# Side-chain chemistry at an antibody interface with YedF

An acidic protein surface poses a chemical problem for any binder: its carboxylates are well solvated, and covering them costs energy unless new partners replace the water. The site considered here, on the sulfurtransferase-like selenium metabolism protein YedF from Proteinivoraceae, mixes such groups with exposed backbone and nonpolar side chains. Variants of an antibody Fv were compared against it. All structures and binding outcomes were computational predictions, and none came from an assay.

Target sequence: MKTIDNSNLACPQPVINTKKAIEQGLPVISIVDNEIAKENVLKLCNKMGVEAKVDIKSSKFEIFISGVRGIVDHKVSDLEGVYLITSKVMGKGDDKLGEALMKAFIYTLSQREQAPRKIMLLNSGVFLAAENSQVISQLEEMKGKGTDITSCGTCLDFYQLEDKLAVGSVTNMYDIVENLATEKVITI

Starting Fv: VH: QVQLVQSGAEVKKPGSSVKVSCKASGYTFTSFAISWVRQAPGQGLEYLGYIDVKDGSTNYNEKFKGRVTITADKSTSTAYMELSSLRSEDTAVYYCARSLLDDFLGPSLSVWGQGTMVTVSS VL: DVVMTQSPLSLPVTLGQPASISCRSSQSLLNEFGWTGLNWFQQRPGQSPRRLIYKVSNRDSGVPDRFSGSGSGTDFTLKISRVEAEDVGVYYCMQNLHWPPTFGQGTKLEIK

Numbering is sequential along each chain. Antibody residues are marked heavy or light, and all others belong to the target. Each step made one mutation in the current lead, initially the starting Fv.

## Heavy Ser31→Gly

The heavy Ser31→Gly variant was predicted to be a weaker binder than the start. Serine, in CDR-H1, had rested against target Val170 and hydrogen-bonded to its backbone. The variant could not be placed reliably, so loss of these contacts was only a likely cause.

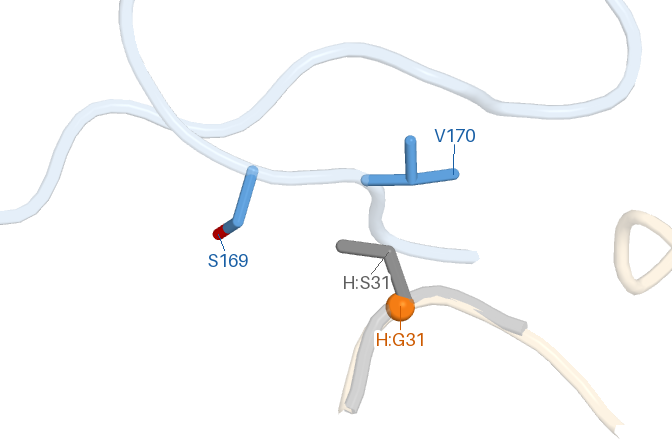
Heavy Ser31→Gly laid onto the earlier pose near Ser169 and Val170, with the old side chain gray, the new residue orange and the target blue. Each close-up shows one of several predicted models, with close polar atoms joined by dashes; only those that persist from model to model count as bonds in the text.

## Heavy Leu100→Val

With heavy Leu100→Val, predicted affinity fell sharply. This CDR-H3 leucine had lain against target Gly153, Asp157, Glu162 and Val170. No dependable pose emerged for the variant, but valine, one carbon shorter, may have been unable to span that patch.

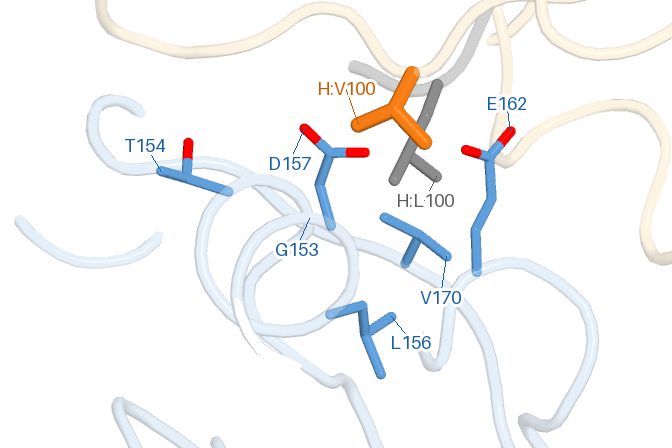
Heavy Leu100→Val with target Gly153, Asp157, Glu162 and Val170.

## Light Tyr54→Ser

Modelled binding after light Tyr54→Ser remained comparable, and the mutation was not kept. The framework tyrosine had touched target Asp157 and hydrogen-bonded to its backbone, whereas serine made no consistent contact. Those interactions apparently contributed little net benefit.

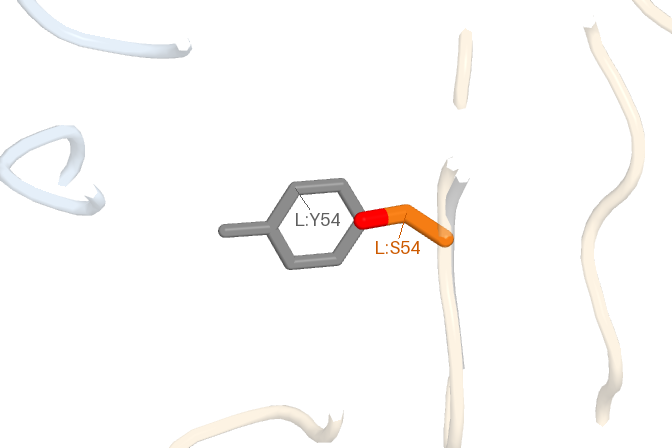
Light Tyr54→Ser, with the earlier binder laid onto the new pose.

## Heavy Asp103→Ala

Built from the current lead, the heavy Asp103→Ala variant was computed to be a much weaker binder. The CDR-H3 aspartate had hydrogen-bonded to target Thr154 through both backbone and side chain, and had lain against Met173 while bonding to its backbone. The variant's pose was uncertain, but a methyl group cannot accept hydrogen bonds, which probably accounted for the loss.

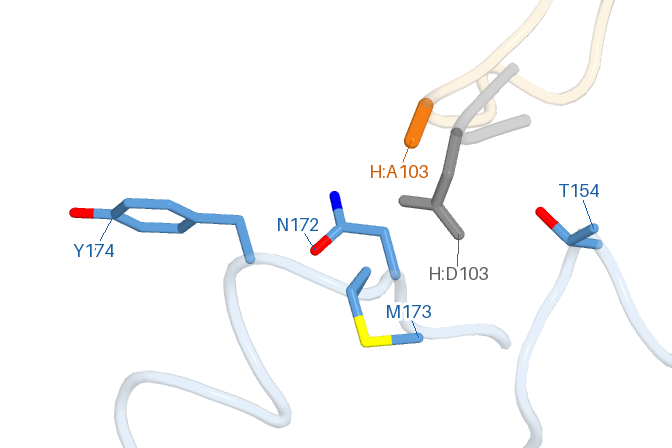
Heavy Asp103→Ala laid onto the earlier pose near target Thr154, Asn172, Met173 and Tyr174.

## Heavy Leu100→Gln

With heavy Leu100→Gln, expected affinity dropped steeply, and no trustworthy pose was obtained. Glutamine has ample reach, so length alone seemed insufficient. Its polar amide may have been costly to bury where leucine had met target Val170.

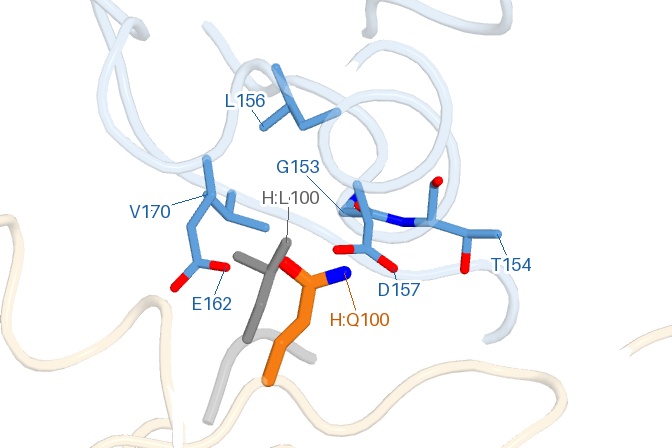
Heavy Leu100→Gln laid onto the earlier pose near target Gly153, Asp157, Glu162 and Val170.

## Heavy Leu100→Ser

Predicted binding after heavy Leu100→Ser deteriorated greatly, again without a well-defined pose. Being both small and polar, serine presumably supplied neither the bulk nor the nonpolar surface with which leucine had covered the target.

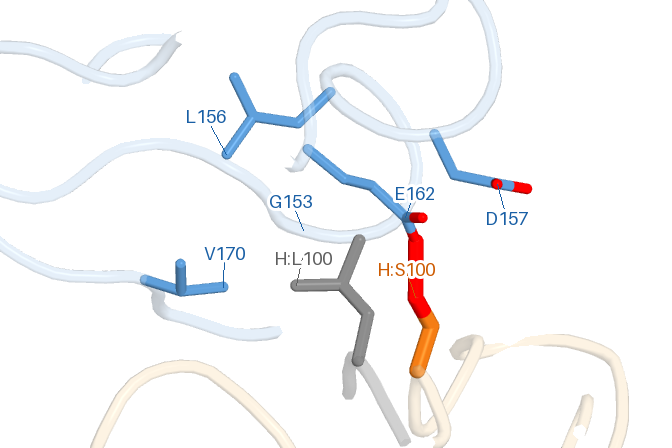
Heavy Leu100→Ser with target Gly153, Leu156, Asp157, Glu162 and Val170.

## Heavy Ser31→Asn

The heavy Ser31→Asn variant was predicted to be the stronger binder and became the current lead. Asparagine preserved the packing and backbone hydrogen bond at target Val170 while also reaching Ser169. Broader coverage of this strand plausibly helped, although the pose also shifted, so the gain may not have been purely local.

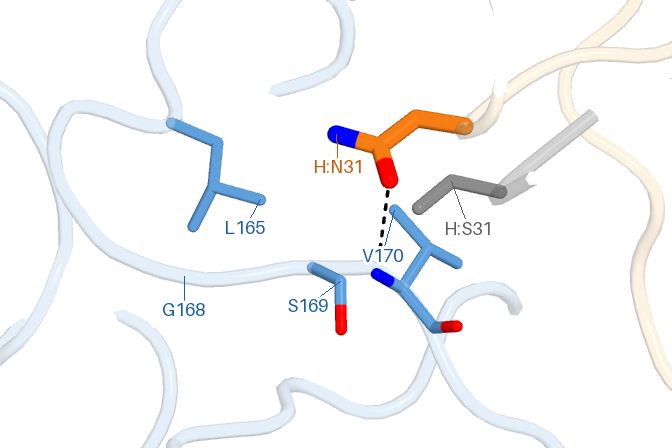
Heavy Ser31→Asn with target Leu165, Gly168, Ser169 and Val170.

## Light Lys55→Arg

With light Lys55→Arg, computed affinity rose, and the mutation was carried forward. Both residues formed a salt bridge from CDR-L2 to target Asp157, so the contacts alone did not explain the gain. Arginine's flat guanidinium offers more hydrogen-bond donors and may have suited the carboxylate better.

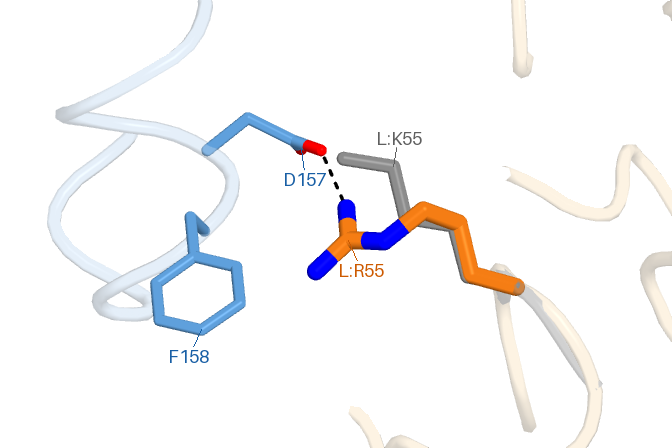
Light Lys55→Arg in the new pose, with target Asp157 and Phe158.

## Heavy Asp103→Gln

Modelled binding after heavy Asp103→Gln deteriorated severely. Glutamine retained both contacts with target Met173, and its backbone still bonded to Thr154, but the side-chain hydrogen bond to Thr154 disappeared. A longer, neutral amide apparently could not serve both partners as the short carboxylate had.

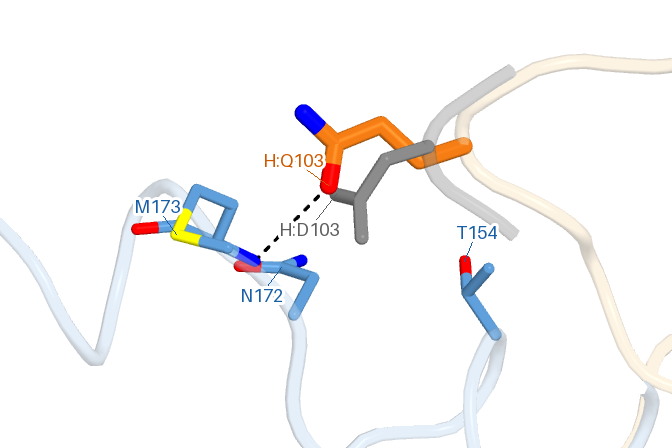
Heavy Asp103→Gln with target Thr154, Asn172 and Met173.

## Heavy Arg98→Lys

The heavy Arg98→Lys variant was predicted to bind far more weakly than the current lead. Arginine, at the base of CDR-H3, had formed salt bridges with target Glu162 and Asp163, whereas lysine engaged only Asp163. Light Arg51 also lost its bridge to Glu162, heavy Leu100 exchanged contact with Val170 for Gly153, and heavy Asp103 gained contact with Asn172. Positive charge alone thus seemed inadequate, perhaps because the forked guanidinium organized the surrounding network.

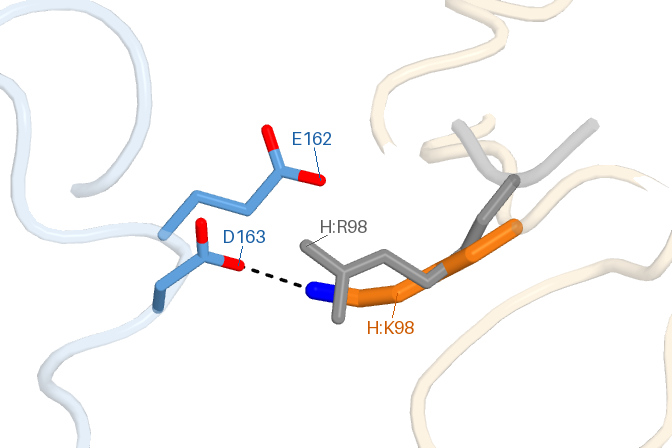
Heavy Arg98→Lys with target Glu162 and Asp163.

## Heavy Leu100→Tyr

With heavy Leu100→Tyr, predicted affinity fell a long way. In the current lead, leucine touched target Leu156, Asp157, Glu162 and Val170. Tyrosine kept these partners and added a hydrogen bond to the Glu162 backbone, leaving the loss unexplained by contacts. The large, rigid ring may have fitted only with strain.

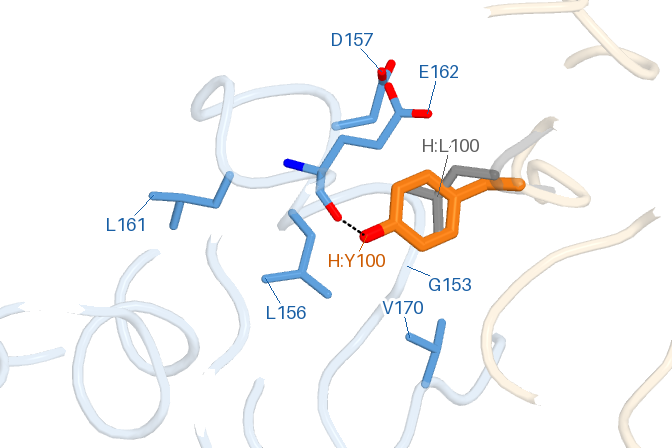
Heavy Leu100→Tyr in the new pose, with target Leu156, Asp157, Glu162 and Val170.

## Heavy Asp103→Phe

Computed binding after heavy Asp103→Phe worsened greatly. Phenylalanine still lay against target Met173 and bonded to Thr154 through its own backbone, but the side-chain hydrogen bonds were gone and the pose moved. A new bond from heavy Asp102 to Thr154 did not compensate. As with alanine and glutamine, the result suggested a need for aspartate's particular polar geometry.

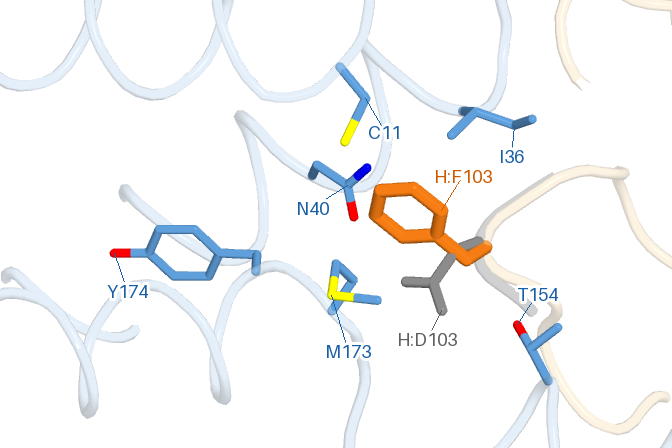
Heavy Asp103→Phe in the new pose, with target Ile36, Thr154, Met173 and Tyr174.

## Heavy Asp102→Ile

The heavy Asp102→Ile variant was modelled as the stronger binder and became the current lead. This CDR-H3 aspartate had touched target Thr154 while holding its negative charge close to Asp157. Isoleucine packed against both residues, probably replacing a repulsion with a useful contact.

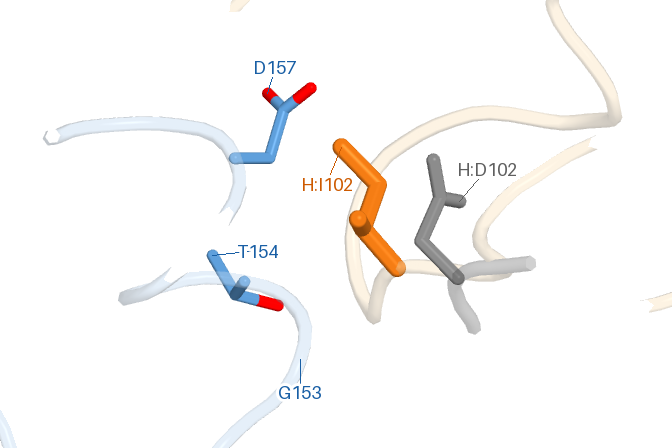
Heavy Asp102→Ile with target Gly153, Thr154 and Asp157.

## Heavy Asn31→Ser

With the reversion heavy Asn31→Ser, expected affinity fell, so asparagine was retained. Serine maintained the interactions with target Val170 but no longer reached Ser169, supporting the inference that fuller coverage of the strand mattered.

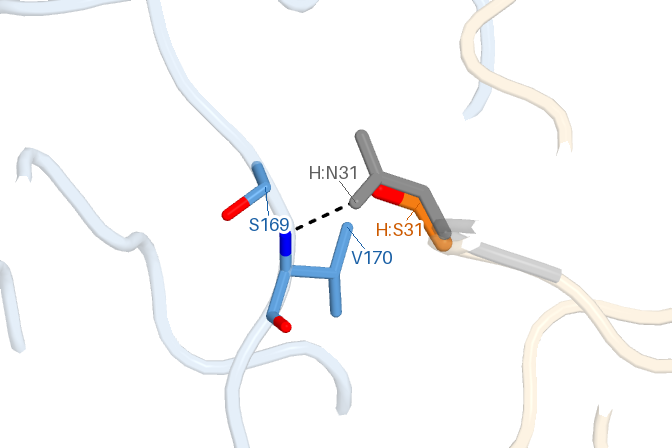
Heavy Asn31→Ser in the new pose, with target Ser169 and Val170.

## Heavy Arg98→Gly

Predicted binding after heavy Arg98→Gly deteriorated sharply. Glycine made no lasting contact, forfeiting the salt bridges to target Glu162 and Asp163. Heavy Leu100 also parted from Asp157 and heavy Phe104 from Thr154, while light Arg55 lost a hydrogen bond to the Asp157 backbone. New contacts from heavy Leu100 to Gly153 and Glu162, and from light Arg59 to Gln160, apparently could not replace the charged anchor.

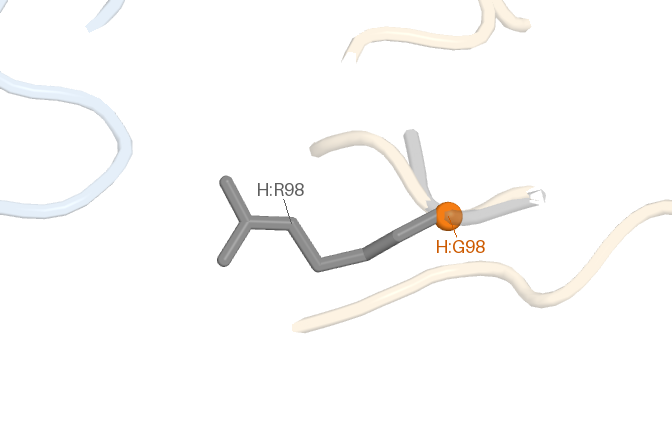
Heavy Arg98→Gly, with the earlier binder laid onto the new pose.

## Heavy Ile102→Thr

The heavy Ile102→Thr variant was computed to bind neither more strongly nor more weakly, and isoleucine stayed. Threonine likewise rested against target Thr154 and Asp157. Both side chains are uncharged and branched at the β-carbon, which may have mattered more than hydrophobicity.

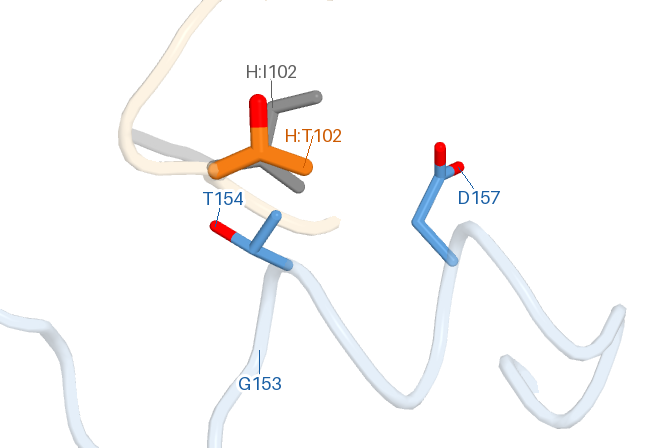
Heavy Ile102→Thr with target Gly153, Thr154 and Asp157.

## Heavy Ile102→Leu

With heavy Ile102→Leu, predicted affinity fell. Leucine kept contact with target Asp157 but lost Thr154. Because the two residues are isomers, shape was the likely cause, with branching near the backbone placing bulk where Thr154 could meet it.

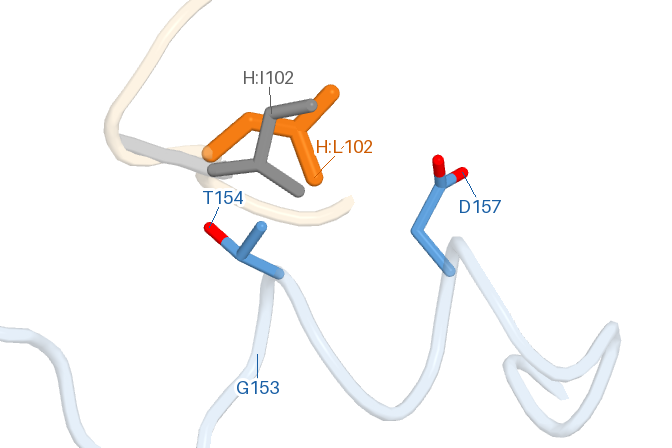
Heavy Ile102→Leu with target Gly153, Thr154 and Asp157.

## Heavy Ser31→Asn/heavy Asp102→Ile/light Lys55→Arg

The best design carried these three mutations. It was predicted to bind far better than the start, and its interface was modelled with confidence.

Final Fv: VH: QVQLVQSGAEVKKPGSSVKVSCKASGYTFTNFAISWVRQAPGQGLEYLGYIDVKDGSTNYNEKFKGRVTITADKSTSTAYMELSSLRSEDTAVYYCARSLLIDFLGPSLSVWGQGTMVTVSS VL: DVVMTQSPLSLPVTLGQPASISCRSSQSLLNEFGWTGLNWFQQRPGQSPRRLIYRVSNRDSGVPDRFSGSGSGTDFTLKISRVEAEDVGVYYCMQNLHWPPTFGQGTKLEIK

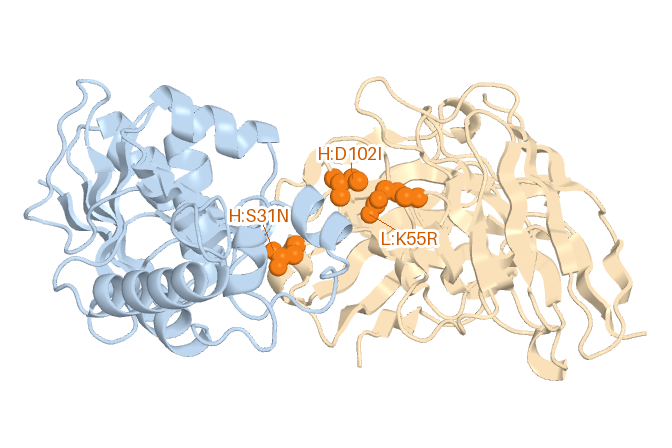
The final complex, with the target pale blue, the binder pale orange and side chains differing from the start as orange spheres.

The predictions favored a CDR-H3 core of heavy Arg98 bridging target Glu162 and Asp163, heavy Leu100 covering the patch beside Val170, and heavy Asp103 linking Thr154 to the Met173 backbone. Every replacement tried at these positions was very costly, including conservative ones.

Around that core, they favored asparagine at heavy 31 along the target strand, arginine at light 55 engaging the carboxylate and backbone of Asp157, and an uncharged, β-branched residue at heavy 102, while light Tyr54 appeared replaceable. They disfavored shortening heavy 31, placing leucine at heavy 102, or leaving a negative charge there beside Asp157. On this acidic surface, a binder carboxylate was favored where it had specific hydrogen-bond partners and disfavored where it faced another acid.